The surface this minibinder covers on the bacterial methylphosphotriester-DNA--protein-cysteine S-methyltransferase consists mostly of loops, rich in lysine and arginine, with a little strand and helix. The binder lays two helices against it.

Target sequence: MIQNERIIDEYYKMLVEKNSKYEGIFFVGVKTTGIFCRPTCPAKKPKKENCEFFQTAKEATLASYRPCKRCQPVNYSPLS

Starting binder: SRNMRELRRLIDMISDAYYGKPPDFPKRADDIMDEIEDALAAVLKAGSASDAQIRRIRALADRLANQ

The predicted pose of the binder on its target:
Amino acid sequence: MIQNERIIDEYYKMLVEKNSKYEGIFFVGVKTTGIFCRPTCPAKKPKKENCEFFQTAKEATLASYRPCKRCQPVNYSPLS
Amino acid sequence: SRNMRELRRLIDMISDAYYGKPPDFPKRADDIMDEIEDALAAVLKAGSASDAQIRRIRALADRLANQ
Repeated sequence: MIQNERIIDEYYKMLVEKNSKYEGIFFVGVKTTGIFCRPTCPAKKPKKENCEFFQTAKEATLASYRPCKRCQPVNYSPLS
Repeated sequence: SRNMRELRRLIDMISDAYYGKPPDFPKRADDIMDEIEDALAAVLKAGSASDAQIRRIRALADRLANQ
């Protein structure tokens, strides 16, 4: 789990902007629903205080977050 | 506790209703999710859920499912 406040502020900004350059760089855990998402998930953005940030999907899973069914952060499938 | 088990069931129902749908669902669903986020945050901060909080979250989940 990312704990550096400057990095948390940066990642939250990128989450709000849905910046695709951050795909694979961080994952957001939503404390209220217990799910984690990709930076570009189309769902509404949670409030910053309800977010935790992880470097990997494995890290988010180990913290007991479940993968979002909408953005499917662990079900990567490259274009054929 | 019983209320926390019910809360888990409601969170699963909410997650399926909101996150399991195609990307083009109604904007009104986001407004309902804003209310749900606030209600869940209050329970998370308190570490427990009252009967009244459970009834409110259940009503919000039902509204979301009807979108």

All structures and changes in binding described here are computed by a predictive model, not measured. Each step makes one or two substitutions in the incumbent, the best binder so far, and is compared with it.

## Step 1: Position 18

What does Tyr18Asp do in the binder's first helix?

Result: Predicted affinity decreases sharply. Tyr18 rests against target Ala43 and Lys44 and hydrogen-bonds to the Lys44 backbone. With aspartate, the model cannot place the binder reliably. A negative charge might seem apt near lysine, but this short side chain probably cannot replace the ring's reach and packing.

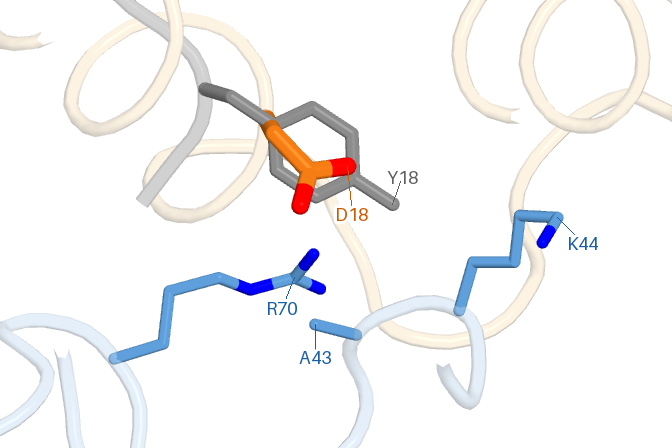
Tyr18Asp beside target Ala43, Lys44 and Arg70, with the old side chain gray, the new one orange and target residues blue. Throughout, dashed lines are the polar contacts of just the one model drawn; only those that persist from model to model count as bonds in the text.

## Step 2: Positions 15 and 25

How does the binder fare with Ser15Glu in the first helix and Phe25Asn in the connecting loop?

Result: The modelled interface improves, and this variant becomes the incumbent. Ser15 only grazes the target, whereas Glu15 forms a salt bridge with target Arg66 and packs against Lys69. Binder Asp12 loses its own bridge to Arg66, and Asn25 gives up the phenylalanine's contact with target Arg70. Glutamate is the likelier source of the gain, though the pairing leaves that unproven.

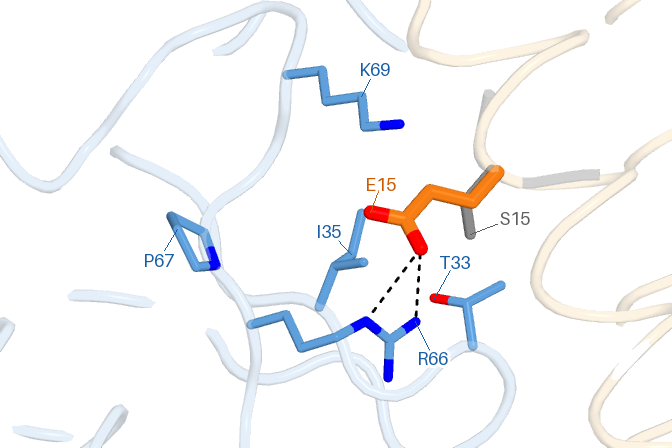
Ser15Glu with target Thr33, Ile35, Arg66, Pro67 and Lys69.

## Step 3: Position 41

What follows from Ala41Arg in the second helix?

Result: The calculation strongly disfavors it. Ala41 lightly brushes target Thr32 and Asn50, while arginine lies against Glu49 and hydrogen-bonds to Asn50. These added contacts do not explain the loss. A bulky positive group may be unwelcome at the edge of an already basic surface.

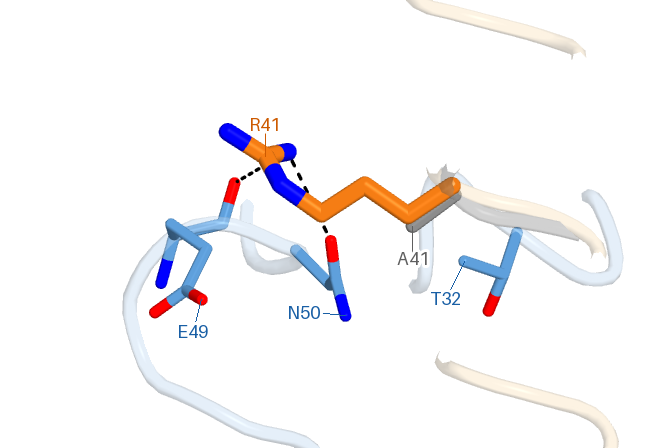
Ala41Arg with target Thr32, Glu49 and Asn50.

## Step 4: Positions 34 and 37

What happens when Asp34Glu and Glu37Pro enter the second helix together?

Result: The variant is predicted to bind far worse. In the incumbent, both acids form salt bridges with target Lys44. Glu37 also packs against target Pro46, Lys47 and Asn50, hydrogen-bonding to the Lys47 backbone and to Asn50. The variant has no dependable docking position. Proline removes a charge and tends to break helices, making it the main suspect, although neither substitution is tested alone.

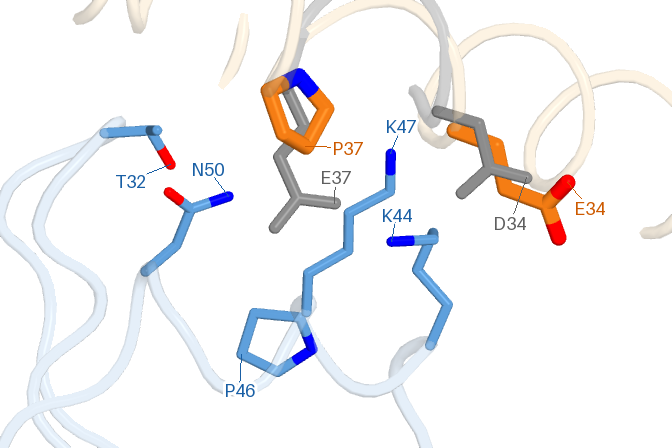
Glu37Pro and Asp34Glu, laid onto the earlier design's pose, with target Thr32, Lys44, Pro46, Lys47 and Asn50.

## Step 5: Position 15

What is the effect of Glu15Gln, which keeps the size and removes the charge?

Result: It is expected to hurt. Glutamine trades the salt bridge to target Arg66 and the packing on Lys69 for a hydrogen bond to the Thr33 backbone and contact with Ile35. Binder Asp12 regains its bridge to Arg66, apparently without making up the difference. The charge at position 15 seems to matter.

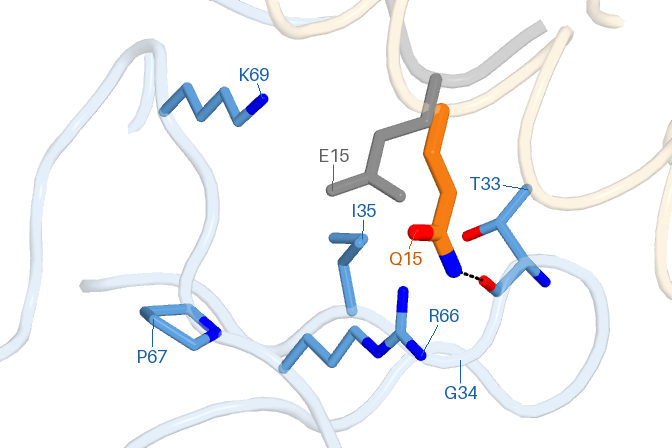
Glu15Gln with target Thr33, Ile35, Arg66 and Lys69.

## Step 6: Positions 34 and 40

How do Asp34Gln and Leu40Gln affect the second helix's hold?

Result: The modelled interface deteriorates. Gln34 still lies against target Lys44, but a hydrogen bond replaces the salt bridge. Gln40 keeps leucine's contact with target Thr32 and adds a bond to its backbone. Either the lost charge or the loss of a nonpolar side chain could be responsible.

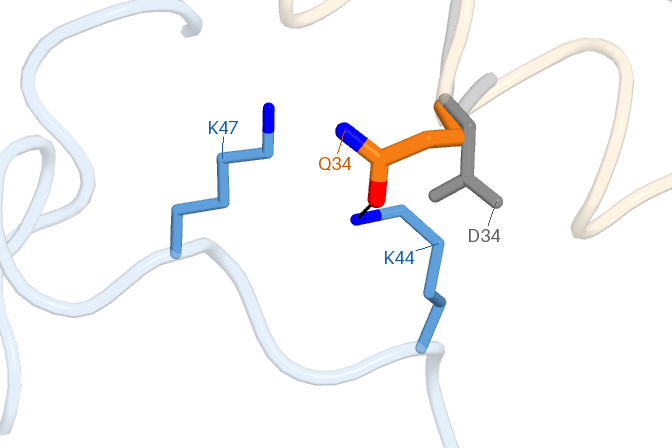
Asp34Gln with target Lys44 and Lys47.

## Step 7: Position 37

What does the large aromatic ring of Glu37Trp bring?

Result: Predicted affinity decreases steeply. Glutamate's network with target Lys44, Lys47 and Asn50 gives way to a complex the model cannot settle on. Tryptophan offers plenty of surface, but it can neither pair with lysine's charge nor accept hydrogen bonds as a carboxylate does.

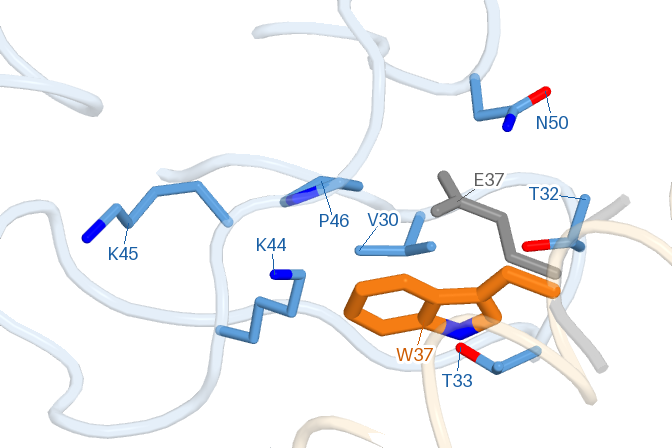
Glu37Trp with target Thr32, Lys44, Pro46 and Asn50.

## Step 8: Positions 33 and 38

How does the second helix respond to Met33Asn with Asp38Gln?

Result: The pair is strongly disfavored by the calculation. Met33 packs against target Lys44 and Asp38 forms a salt bridge with target Lys47, but neither replacement keeps a lasting contact. Binder Glu37 also loses its bridge to Lys44, and binder Tyr18 loses its hold on target Ala43 and the Lys44 backbone. The whole arrangement around Lys44 appears to loosen, though the blame cannot be divided.

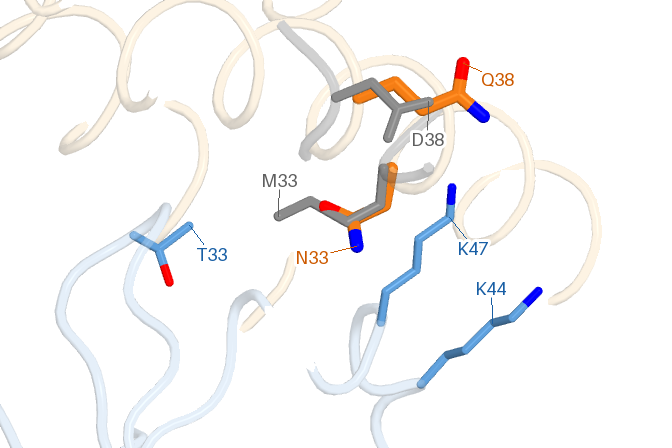
Met33Asn and Asp38Gln with target Thr33, Lys44 and Lys47.

## Step 9: Position 19

What comes of enlarging a first-helix ring with Tyr19Trp?

Result: The binder is predicted to bind much worse. Tyr19 sits against target Ile35, Ala43, Cys68 and Arg70. Tryptophan keeps these neighbors, adds target Thr33 and shows a backbone-to-backbone hydrogen bond with Arg70. The contacts do not account for the decline, though the larger ring may fit awkwardly.

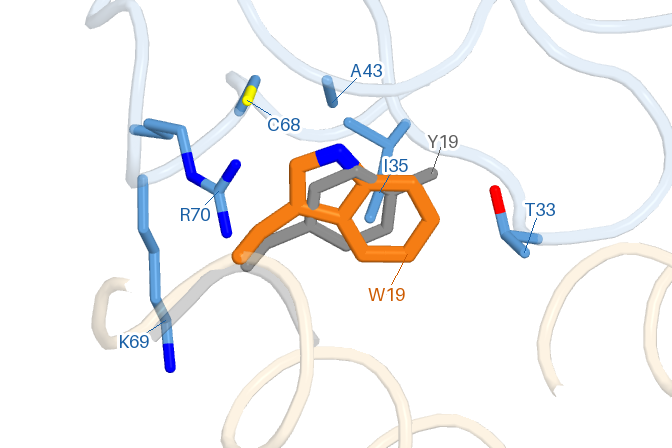
Tyr19Trp with target Thr33, Ile35, Ala43, Cys68 and Arg70.

## Step 10: Position 37

How does Glu37Met, a flexible side chain of similar length, compare?

Result: The modelled interface deteriorates severely. Methionine cannot reproduce glutamate's salt bridge to target Lys44 or its bonds to Lys47 and Asn50, and the binder's placement becomes uncertain. Proline, tryptophan and methionine differ widely in shape, so the missing carboxylate is the simplest explanation common to all three.

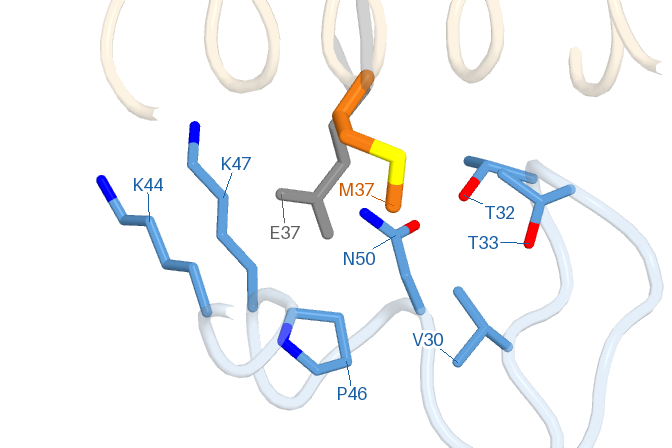
Glu37Met with target Thr32, Lys44, Pro46, Lys47 and Asn50.

## Step 11: Positions 30 and 41

What do Asp30Asn and Ala41Pro do along the second helix?

Result: Together they are expected to hurt badly. Asp30 rests against target Lys44, and Ala41 skims target Thr32 and Asn50. With both replaced, no trustworthy complex emerges. Proline may distort the helix a turn beyond binder Glu37, and removing a negative charge near Lys44 may also contribute.

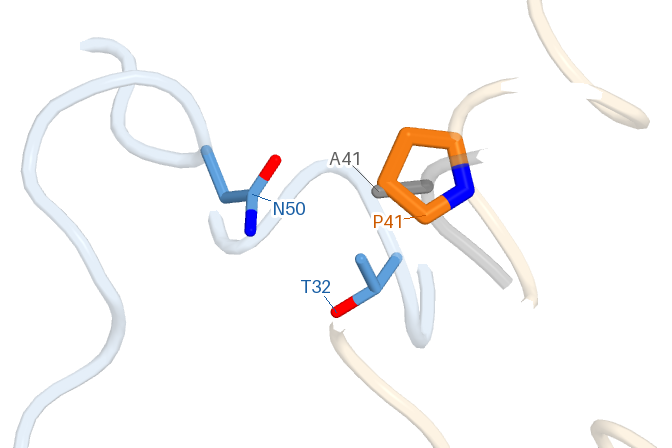
Ala41Pro with target Thr32 and Asn50.

## Step 12: Position 22

What does Pro22Arg change in the loop between the binder's helices?

Result: Predicted affinity increases, and the variant takes over as incumbent. Neither proline nor arginine keeps in touch with the target, so direct contacts offer no explanation. Releasing proline's backbone constraint might let the helices settle better, but that is conjecture.

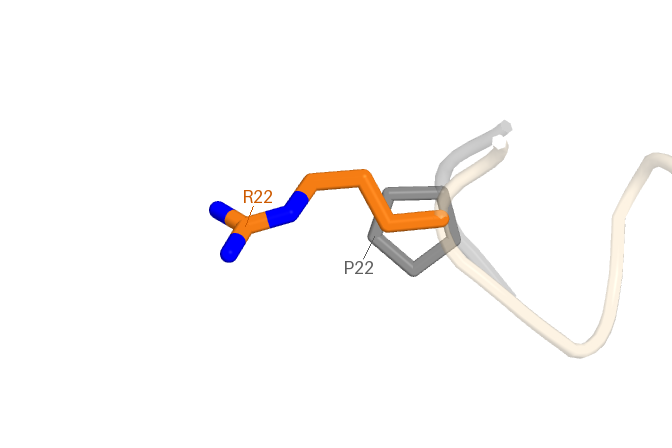
Pro22Arg, with no target residue close enough to be drawn.

## Step 13: Positions 20 and 30

What is the outcome of Gly20Glu in the first helix with Asp30Glu in the second?

Result: The calculation disfavors this pair by a wide margin. Glu20 packs and forms a salt bridge with target Lys69, which glycine hardly reaches, and Glu30 keeps aspartate's contact with target Lys44. However, binder Met33 comes away from Lys44, and binder Tyr18 loses target Ala43 and its bond to the Lys44 backbone. Those losses, also seen in step 8, probably outweigh the new bridge.

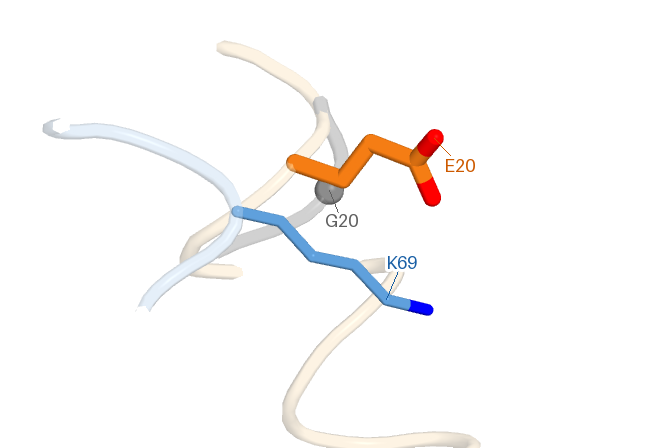
Gly20Glu with target Lys69.

## Step 14: Position 18

What happens with the nonpolar substitution Tyr18Met?

Result: Predicted affinity decreases greatly. Methionine gives up tyrosine's contacts with target Ala43 and Lys44 and only grazes Arg70. Next door, binder Tyr19 loses its packing on target Ile35 and its backbone bond to Arg70. Taken with the aspartate result, this suggests that the ring and its hydroxyl help seat the first helix.

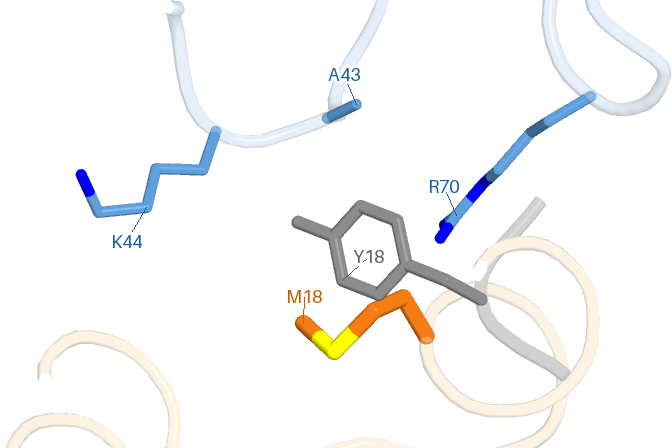
Tyr18Met with target Ala43, Lys44 and Arg70.

## Step 15: Position 15

How does Glu15Gln behave now that the binder carries Arg22?

Result: It is again predicted to bind worse. Glutamine keeps the contact with target Ile35 and bonds to the Thr33 backbone, but loses Lys69 and the salt bridge to Arg66. The same outcome in two backgrounds strengthens the case for an acid here.

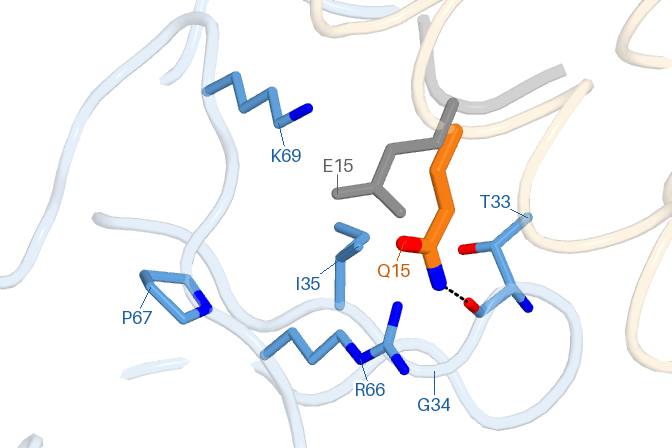
Glu15Gln with target Thr33, Ile35, Arg66 and Lys69.

## Step 16: Positions 15 and 40

What do the conservative substitutions Glu15Asp and Leu40Met achieve?

Result: Predicted affinity is about unchanged, so the incumbent stays. Asp15 no longer reaches target Ile35 but retains the Arg66 bridge and the Lys69 contact. Met40 rests on target Thr32 as leucine does. Some packing shifts elsewhere. Preserving each position's chemistry seems sufficient, although opposing effects could be cancelling.

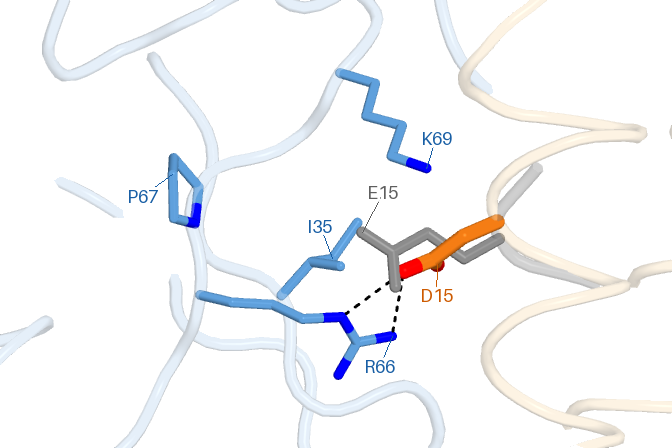
Glu15Asp with target Ile35, Arg66, Pro67 and Lys69.

## Step 17: Position 40

How does Leu40Tyr fare near the end of the second helix?

Result: The modelled interface deteriorates drastically. Leucine packs against target Thr32, whereas tyrosine leaves the binder without a convincing position. Since methionine appears tolerated, the broad, rigid ring may be too much for this space.

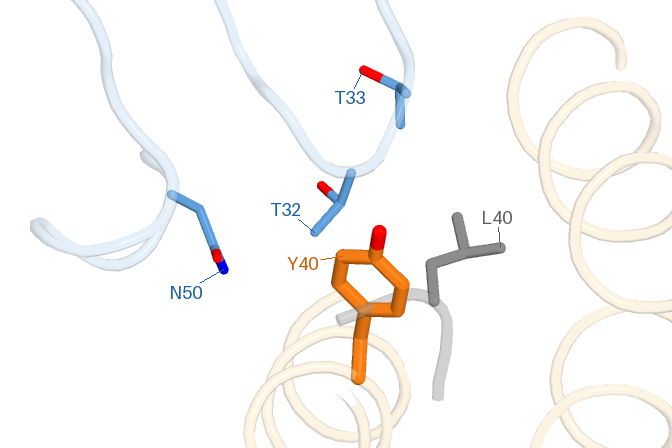
Leu40Tyr with target Thr32, Thr33 and Asn50.

## What the target asks of a binder

The best design carries Ser15Glu, Pro22Arg and Phe25Asn. It is predicted to bind far better than the starting binder, with a confidently modelled interface.

Final binder: SRNMRELRRLIDMIEDAYYGKRPDNPKRADDIMDEIEDALAAVLKAGSASDAQIRRIRALADRLANQ

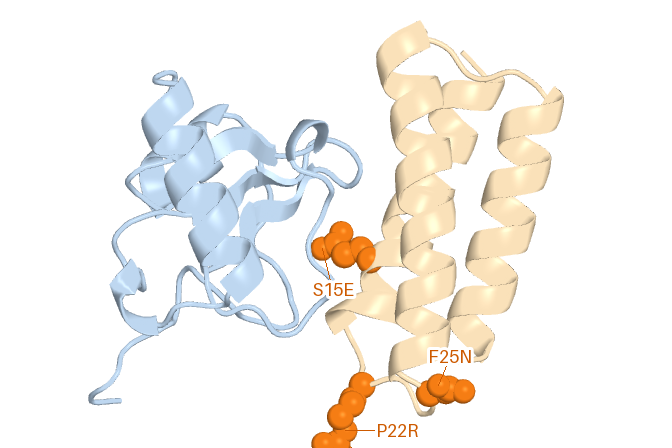
The whole final complex, with the target pale blue, the binder pale orange and side chains that differ from the start as orange spheres.

The predictions favor acids that meet this target's basic side chains. Binder Glu37 is central, tying together target Lys44, Lys47 and Asn50. Position 15 wants an acid facing target Arg66, with glutamate favored over glutamine and aspartate apparently acceptable. Binder Asp34 and Asp38 pair with target Lys44 and Lys47, though they are changed only alongside other residues. Binder Asp16 pairs with target Lys69 and goes untested.

For packing, the calculation favors tyrosine at binder position 18, against target Ala43 and Lys44, and at 19, against target Ile35, Ala43 and Cys68. Binder Met33 appears to support the cluster around Lys44. Position 40 suits leucine or perhaps methionine against target Thr32, and alanine is preferred to the alternatives tried at 41.

The predictions argue against proline within the second helix, nonpolar replacements at 37, and the bulkier residues tried at 19, 40 and 41. Extra contacts alone are a poor guide, especially when they come at the cost of the binder's hold on target Lys44.